# Designing a nanobody against a bacterial MORN repeat-containing protein

Target sequence: MDWLWTWSGTYFGYREGDNLWTYDGRHVGRFTGTDVFACDGAYLGELIGDNRLITDRAKLGWRQDGFTPFETRIVYACCADYIGYEMDAGYEDFPAPKALTAKHNRERAARRYRTREQADAAVF

Starting nanobody, numbered sequentially like the target: QVQLQESGGGLEQAGDSLRLSCAASGLTSSLVLSGWFRQAPGKEREFVAYIRLKLGSTYYTNSVKGRFTISRDNAKNTVYLQMNSLKPEDTAVYYCARSRNFENSRTVEGYDYWGQGTQVTVSS

Co-folded model of the target and the binder:
Amino acid sequence: MDWLWTWSGTYFGYREGDNLWTYDGRHVGRFTGTDVFACDGAYLGELIGDNRLITDRAKLGWRQDGFTPFETRIVYACCADYIGYEMDAGYEDFPAPKALTAKHNRERAARRYRTREQADAAVF
Amino acid sequence: QVQLQESGGGLEQAGDSLRLSCAASGLTSSLVLSGWFRQAPGKEREFVAYIRLKLGSTYYTNSVKGRFTISRDNAKNTVYLQMNSLKPEDTAVYYCARSRNFENSRTVEGYDYWGQGTQVTVSS
Repeated sequence: MDWLWTWSGTYFGYREGDNLWTYDGRHVGRFTGTDVFACDGAYLGELIGDNRLITDRAKLGWRQDGFTPFETRIVYACCADYIGYEMDAGYEDFPAPKALTAKHNRERAARRYRTREQADAAVF
Repeated sequence: QVQLQESGGGLEQAGDSLRLSCAASGLTSSLVLSGWFRQAPGKEREFVAYIRLKLGSTYYTNSVKGRFTISRDNAKNTVYLQMNSLKPEDTAVYYCARSRNFENSRTVEGYDYWGQGTQVTVSS
């Protein structure tokens, strides 16, 4: 079990095997290598270094097959937040654990996809 | 398990250029940050520059900003320090270092692995 934080330093939860869990015991993602996908298959972000989660904006349209989340677990003791890092160009922070739901993931992916389409159309 | 080897040091005149290389070998896939430090005789090792290997962002200490450029070739697992407009005060042993995280990225304590150093001497 490896405790994880977002790029901004928010305590997120933990990795167990290939599964991403929030601090409050929700199964919210699955790892493929360092990439993390939500239960509906939408890319959420990726693991950098030992313990930081970030989202690469170029990958927001990436998808894999979905999965059925495991049942909610009994929570572990919380960790303190860390200091956040300055954001790199082309990246954004990983979603906070309180924001992650199946609905939130679908809405976030749809908004990013539409924005990319609008930007591409504007180039013409 | 991780070895870092600096190369490219030597004797230069003020105003000249020199490029240092740092080749990494071993179990390096978890290393996300590469830095250069230098140590002049009788002084403590001081931070020069870092690069976030996957993300690409860089940071420089003020005394080298605009003169030095850190870069990477991920295919060769090598990081470079291009040193332009060399000054006698750049004379030092230069060390490359790598870390598994981004904590304390501008201090010696922030780095897990170190090379043995390469001498750079700049005559007036």

Every structure and effect described here is a computer prediction, not a measurement.

## Serine 30 to alanine

Ser30, in the nanobody's CDR1 loop, has no steady contact with the target. What happens when it becomes alanine?

Predicted affinity is essentially unchanged, and the starting design remains the current lead. Ala30 makes no steady contact either, so the lost hydroxyl probably contributed little.

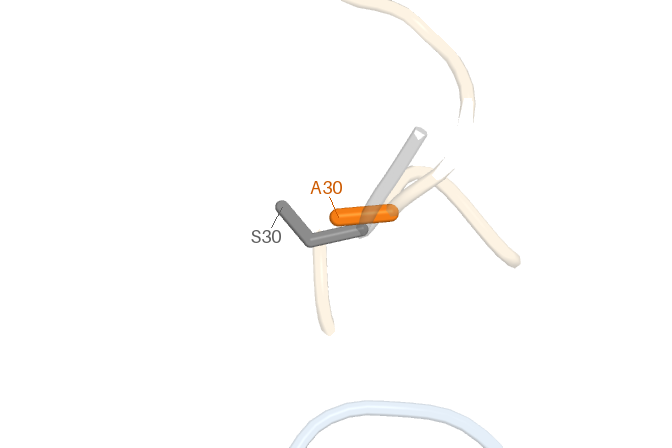
Serine 30 to alanine, with the old side chain gray and the new one orange; target residues, blue in the close-ups, are too distant to appear here. These views use one predicted model apiece and draw its polar contacts as dashes; a bond that most other predictions lack is treated as absent in the text.

## Leucine 55 to aspartate

Leu55, in CDR2, rests against the target's Trp7, Asp88 and Tyr91. How does aspartate fare there?

The calculation disfavors the swap, which is dropped. The variant cannot be placed reliably on the target. A negative charge probably suits neither the aromatic rings nor the acidic Asp88.

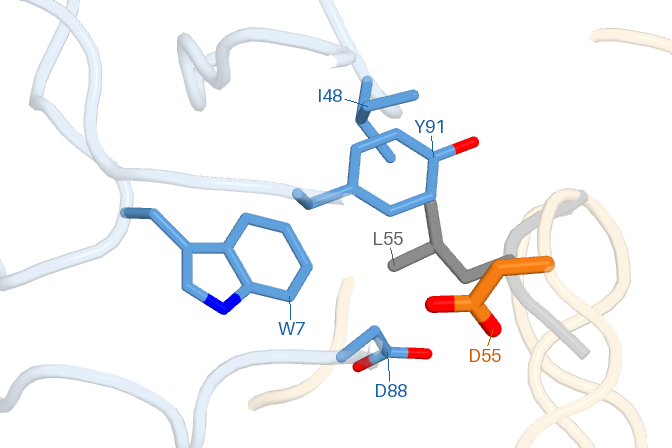
Leucine 55 to aspartate, overlaid on the lead's pose by target Trp7, Ile48, Asp88 and Tyr91.

## Arginine 52 to lysine

The nanobody's Arg52, in CDR2, forms a salt bridge with target Asp88 and hydrogen-bonds to the backbone of target Glu86. What does lysine do?

The modelled interaction gets stronger, and this variant becomes the current lead. Lys52 keeps the salt bridge but loses the backbone bond. Nanobody Lys54 gains a hydrogen bond to target Thr34 and moves away from the like-charged target Lys59, while nanobody Val32 and Ser57 each lose some contact. These mixed changes do not clearly explain the gain.

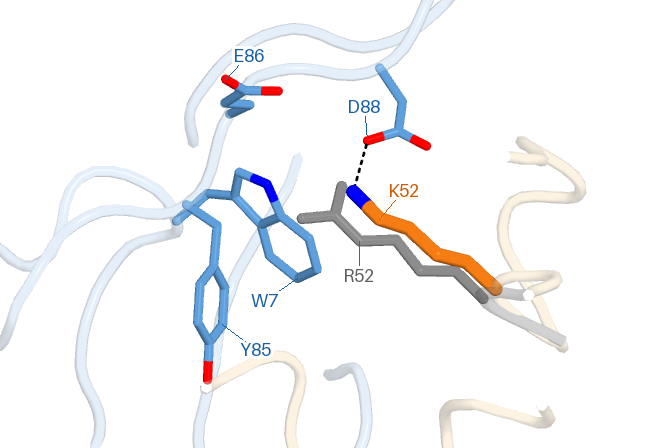
Arginine 52 to lysine, with target Trp7, Tyr85, Glu86 and Asp88.

## Glutamate 103 to tyrosine

In the current lead, Glu103 of CDR3 only grazes target Tyr85. What follows from changing it to tyrosine?

Predicted affinity increases sharply, and Tyr103 joins Lys52 in the lead. It packs against the target's Ile83 and Tyr85 and hydrogen-bonds to the target's Arg52 and Ile83 backbone. Nanobody Leu55 also reaches target Ile48. Tyrosine likely fits because it offers both a broad ring and a polar tip.

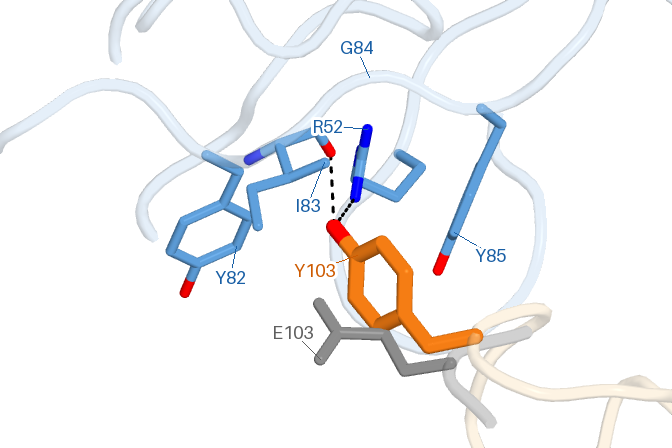
Glutamate 103 to tyrosine, with target Arg52, Tyr82, Ile83, Gly84 and Tyr85.

## Valine 32 to leucine

Val32, in CDR1, lies against target Ile48. How does the longer leucine compare?

It is predicted to destabilize the complex, so valine stays. Leu32 contacts target Gly49 instead, and nanobody Lys54 loses its hydrogen bond to target Thr34 and its salt bridge with target Glu46. The extra bulk may nudge the nanobody out of position.

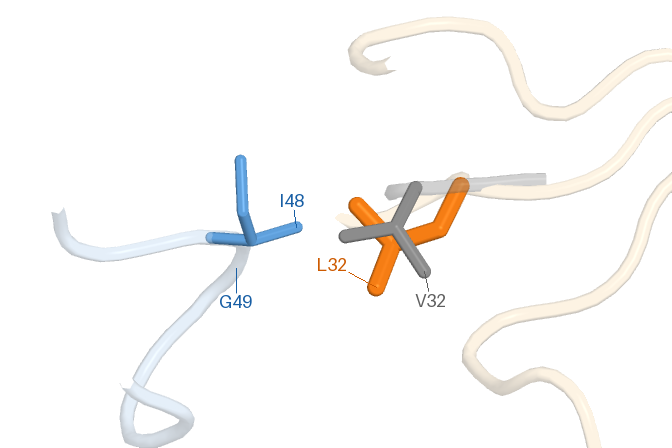
Valine 32 to leucine, with target Ile48 and Gly49.

## Lysine 52 to arginine and tyrosine 103 to phenylalanine

Nanobody Lys52 pairs with target Asp88, while Tyr103 engages the target's Arg52, Ile83 and Tyr85. What if arginine returns at 52 and phenylalanine takes 103?

The variant ranks far lower, and neither swap is kept. The restored arginine contacts Asp88 and the Glu86 backbone as before, but Phe103 retains only the packing against Tyr85. Nanobody Lys54 loses target Thr34 and Glu46. The missing hydroxyl plausibly matters, though arginine was already the less favored choice at 52 and may share the blame.

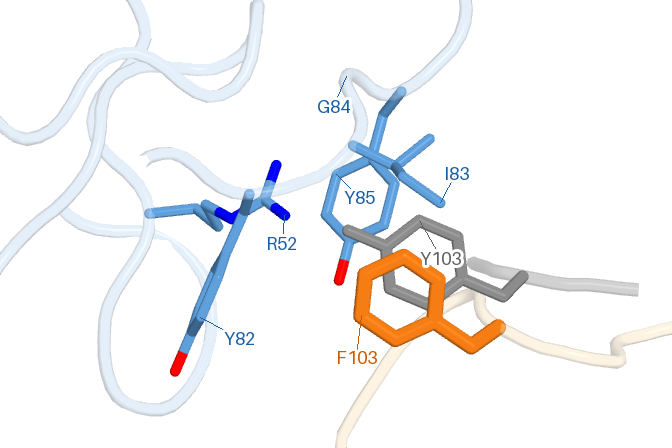
Tyrosine 103 to phenylalanine, with target Arg52, Tyr82, Ile83, Gly84 and Tyr85.

## Tyrosine 103 to proline

Tyr103 hydrogen-bonds to the target's Arg52 and Ile83 and packs against Ile83 and Tyr85. What is the effect of proline?

The modelled interaction gets much weaker, and the lead stands. Pro103 makes no steady contact. It probably lacks the reach, and its constrained backbone may also reshape CDR3.

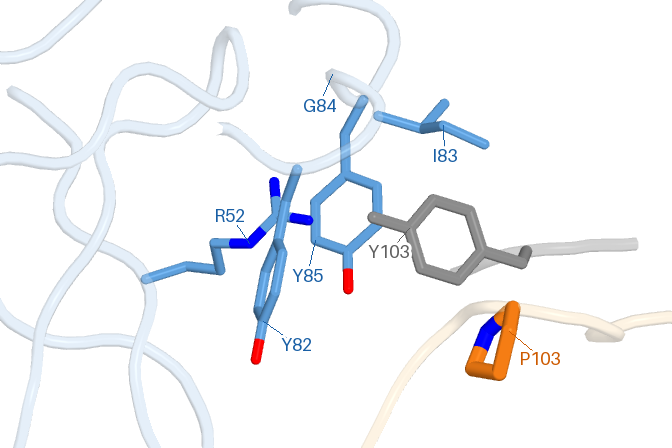
Tyrosine 103 to proline, with target Arg52, Tyr82, Ile83, Gly84 and Tyr85.

## Valine 32 to tyrosine and phenylalanine 102 to leucine

Val32 touches target Ile48, and Phe102 in CDR3 sits against target Trp7 and Tyr85. How do tyrosine at 32 and leucine at 102 perform together?

The calculation strongly disfavors the pair, and both are discarded. Leu102 keeps the same partners. Tyr32 shifts to target Gly49, and nanobody Lys54 again loses target Thr34 and Glu46. This echoes Leu32 and suggests crowding, but the two swaps cannot be separated.

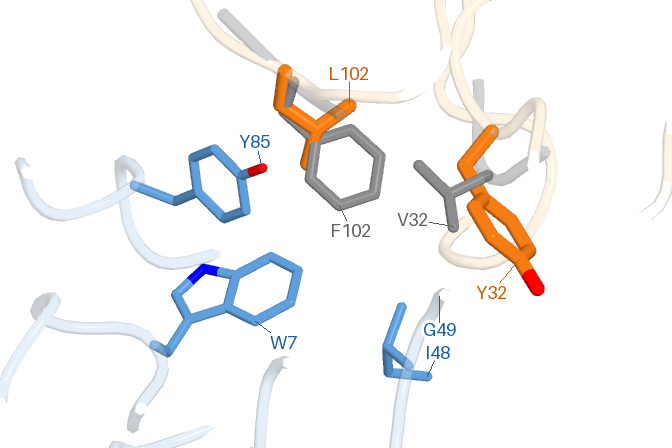
Phenylalanine 102 to leucine and valine 32 to tyrosine, with target Trp7, Ile48, Gly49 and Tyr85.

## Serine 30 to asparagine and leucine 55 to phenylalanine

Ser30 now brushes target Gly49 and Asp50, while Leu55 contacts the target's Trp7, Ile48, Asp88 and Tyr91. What comes of asparagine at 30 with phenylalanine at 55?

The pair is predicted to stabilize the complex, and both swaps enter the current lead. Asn30 packs against Asp50 and hydrogen-bonds to it. Phe55 keeps leucine's partners and adds target Ile54, although nanobody Lys54 loses its bond to target Thr34. Either the new polar contact or fuller hydrophobic packing could explain the gain, as could both.

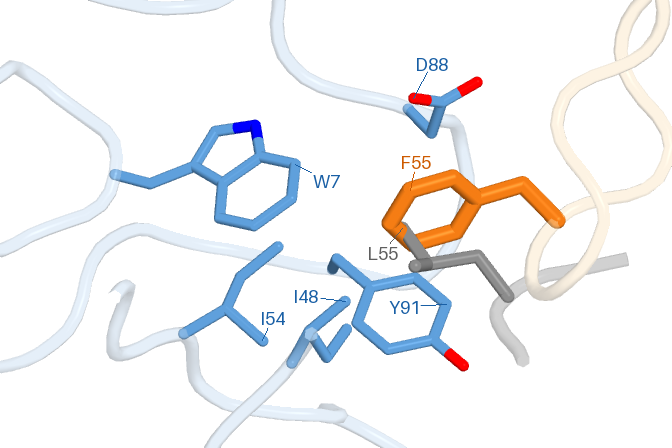
Leucine 55 to phenylalanine, with target Trp7, Ile48, Ile54, Asp88 and Tyr91.

## Asparagine 30 to glutamine and tyrosine 103 to valine

Asn30 bonds to target Asp50, and Tyr103 spans the target's Arg52, Ile83 and Tyr85. Where do glutamine at 30 and valine at 103 leave the design?

Predicted affinity decreases steeply, so neither is adopted. Gln30 bonds to the backbone of Asp50, and nanobody Arg100 now packs against that residue. Val103 hardly reaches Tyr85. Losing the tyrosine contacts is a likely cause, though glutamine may contribute.

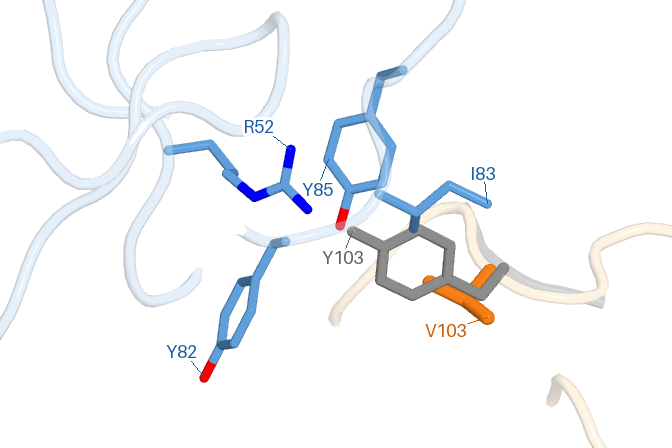
Tyrosine 103 to valine, with target Arg52, Tyr82, Ile83 and Tyr85.

## Serine 57 to threonine and phenylalanine 102 to lysine

Ser57, in CDR2, hydrogen-bonds to target Asp88, and Phe102 lies against target Trp7 and Tyr85. What results from threonine at 57 and lysine at 102?

This variant ranks much lower and is set aside. It has no dependable modelled position. Lysine may be a poor substitute for a ring among aromatic neighbors, but threonine's share is unknown.

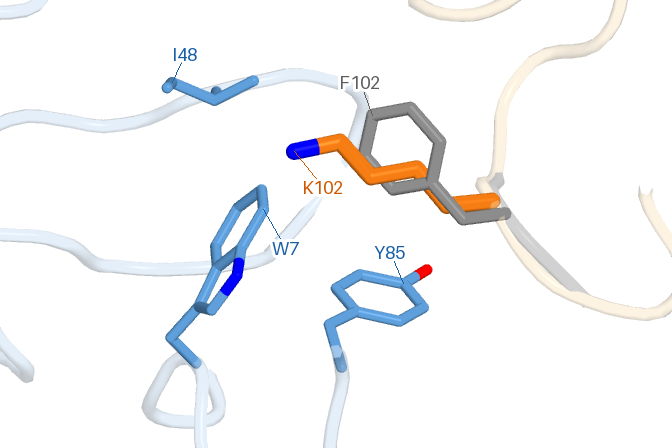
Phenylalanine 102 to lysine, overlaid on the lead's pose by target Trp7, Ile48 and Tyr85.

## Phenylalanine 55 to tyrosine

Phe55 nestles among the target's Trp7, Ile48, Ile54, Asp88 and Tyr91. What does tyrosine's added hydroxyl do?

It is predicted to destabilize the complex greatly, so phenylalanine stays. The binding arrangement becomes uncertain. This largely hydrophobic site may lack room or a suitable partner for the hydroxyl.

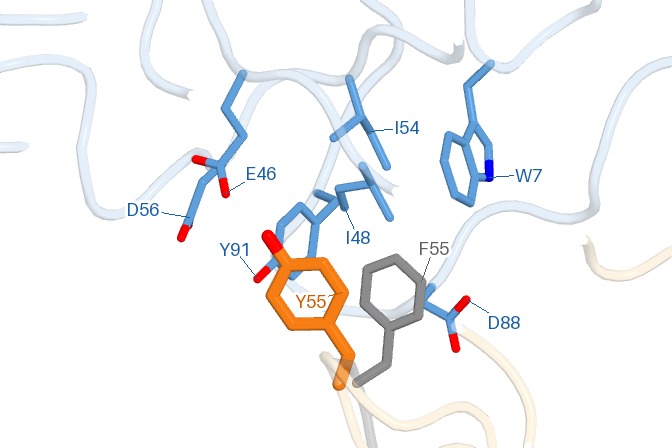
Phenylalanine 55 to tyrosine, overlaid on the lead's pose by target Trp7, Glu46, Ile48, Ile54, Asp56, Asp88 and Tyr91.

## Phenylalanine 102 to asparagine

Phe102 contacts the rings of target Trp7 and Tyr85. How does asparagine alone fare in its place?

The modelled interaction gets far weaker, with no reliable placement, and the swap is rejected. A small polar amide probably cannot replace the packing of a large nonpolar ring.

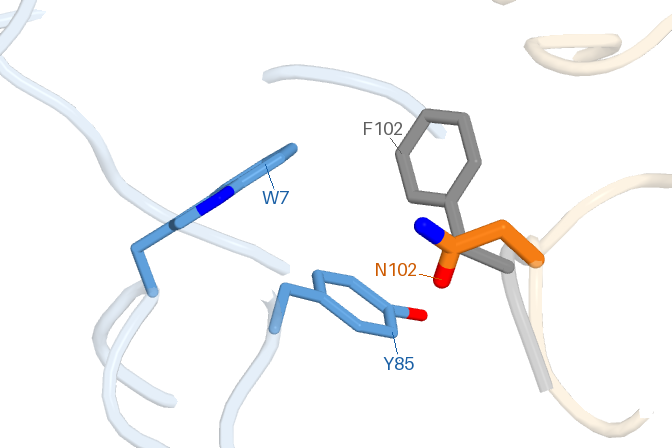
Phenylalanine 102 to asparagine, overlaid on the lead's pose by target Trp7 and Tyr85.

## Tyrosine 103 to arginine

Tyr103 combines hydrogen bonding and packing across the target's Arg52, Ile83 and Tyr85. What happens with arginine, another long hydrogen-bond donor?

Predicted affinity decreases markedly, and tyrosine is retained. Arg103 only skims Tyr85. It lacks the aromatic ring and may also be repelled by the target's Arg52.

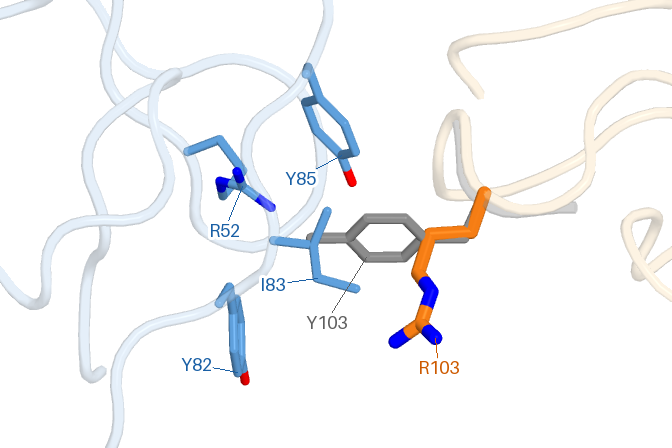
Tyrosine 103 to arginine, with target Arg52, Tyr82, Ile83 and Tyr85.

## Asparagine 30 to glycine and asparagine 101 to arginine

Asn30 engages target Asp50, whereas Asn101 in CDR3 makes only glancing contact with target Tyr85. What do glycine at 30 and arginine at 101 bring?

The pair is heavily disfavored by the calculation, leaving the lead unchanged. No trustworthy arrangement emerges. Glycine removes the side chain that met Asp50, and arginine adds bulk and charge, so either could be responsible.

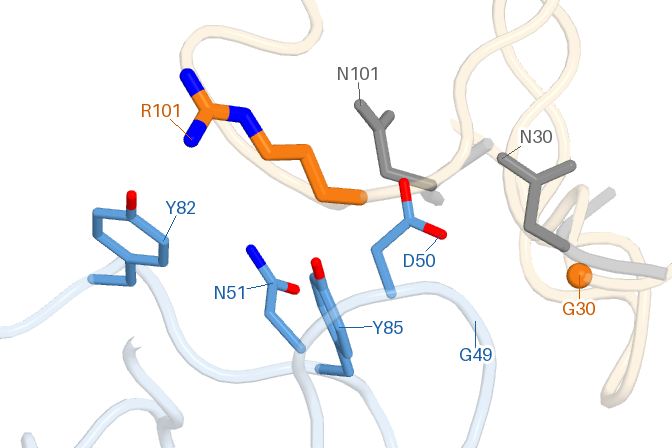
Asparagine 30 to glycine and asparagine 101 to arginine, with target Gly49, Asp50, Asn51, Tyr82 and Tyr85.

## Phenylalanine 55 to asparagine

Phe55 touches the target's Trp7, Ile48, Ile54, Asp88 and Tyr91. How does a small, neutral asparagine compare?

The variant ranks far lower and is not carried forward. Its position on the target is unresolved. Together with aspartate and tyrosine, this suggests that the site prefers a wholly nonpolar side chain.

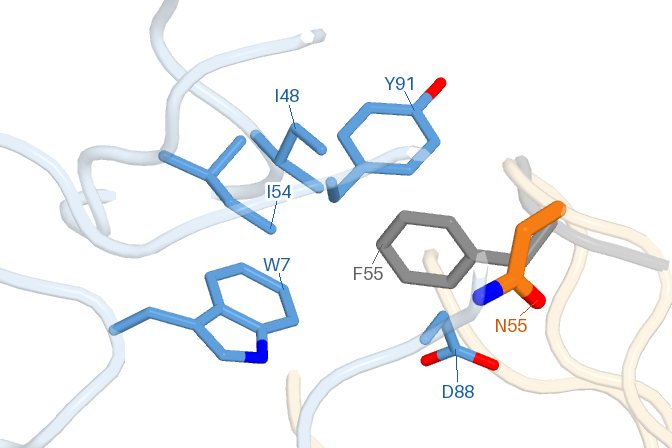
Phenylalanine 55 to asparagine, overlaid on the lead's pose by target Trp7, Ile48, Ile54, Asp88 and Tyr91.

## Tyrosine 103 to proline and asparagine 104 to tyrosine

Tyr103 contacts the target's Arg52, Ile83 and Tyr85, while its neighbor Asn104 has no steady partner. What if proline takes 103 and tyrosine appears at 104?

The modelled interaction gets much weaker, and both swaps are dropped. Pro103 packs against Tyr85 and nanobody Arg100 against target Asp50, but Tyr104 finds no lasting contact. A tyrosine one position along apparently cannot take over the same role.

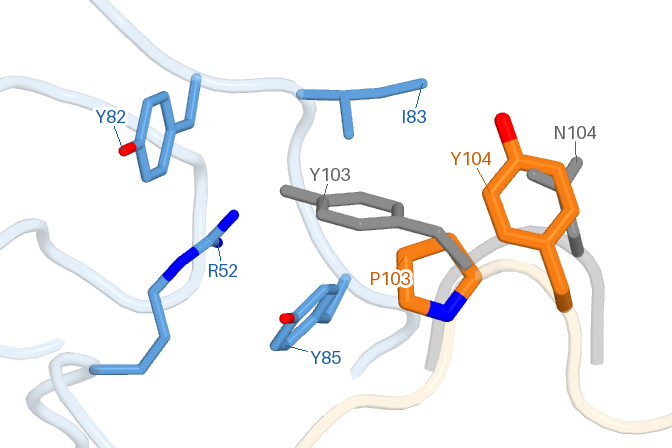
Tyrosine 103 to proline and asparagine 104 to tyrosine, with target Arg52, Tyr82, Ile83 and Tyr85.

## What this target wants from a binder

The best design carries Asn30, Lys52, Phe55 and Tyr103. It ranks far above the starting nanobody and has a confidently predicted interface.

Its sequence: QVQLQESGGGLEQAGDSLRLSCAASGLTSNLVLSGWFRQAPGKEREFVAYIKLKFGSTYYTNSVKGRFTISRDNAKNTVYLQMNSLKPEDTAVYYCARSRNFYNSRTVEGYDYWGQGTQVTVSS

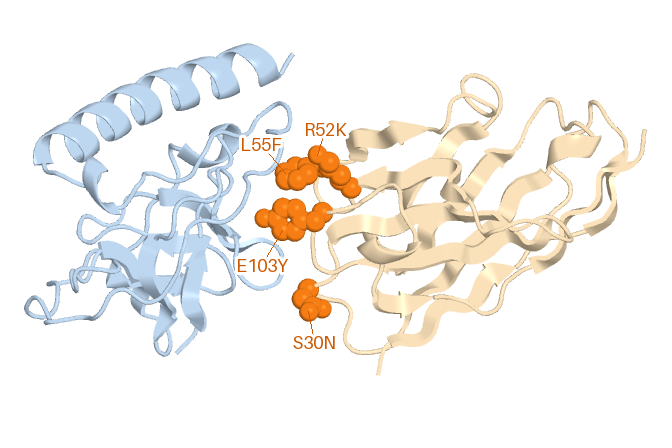
The whole final complex, with the target pale blue, the nanobody pale orange and the side chains that differ from the start as orange spheres.

The predictions favor three aromatic anchors on the nanobody. Tyrosine at 103, the largest gain, supplies packing and hydrogen bonds to the target's Arg52, Ile83 and Tyr85. Phenylalanine at 102 meets target Trp7 and Tyr85. Position 55 suits a nonpolar residue against target Trp7, Ile48, Ile54 and Tyr91, with phenylalanine favored in combination with Asn30.

Around these anchors, the favored design meets the target's acidic residues with positive charges or hydrogen-bond donors: nanobody Lys52 and Ser57 at Asp88, Lys54 at Glu46, and Asn30 at Asp50. At 52, lysine is preferred to arginine.

The predictions argue against polar or charged groups at 55 and 102, anything bulkier than valine at 32, and replacing Tyr103, since every variant that gives it up ranks far lower.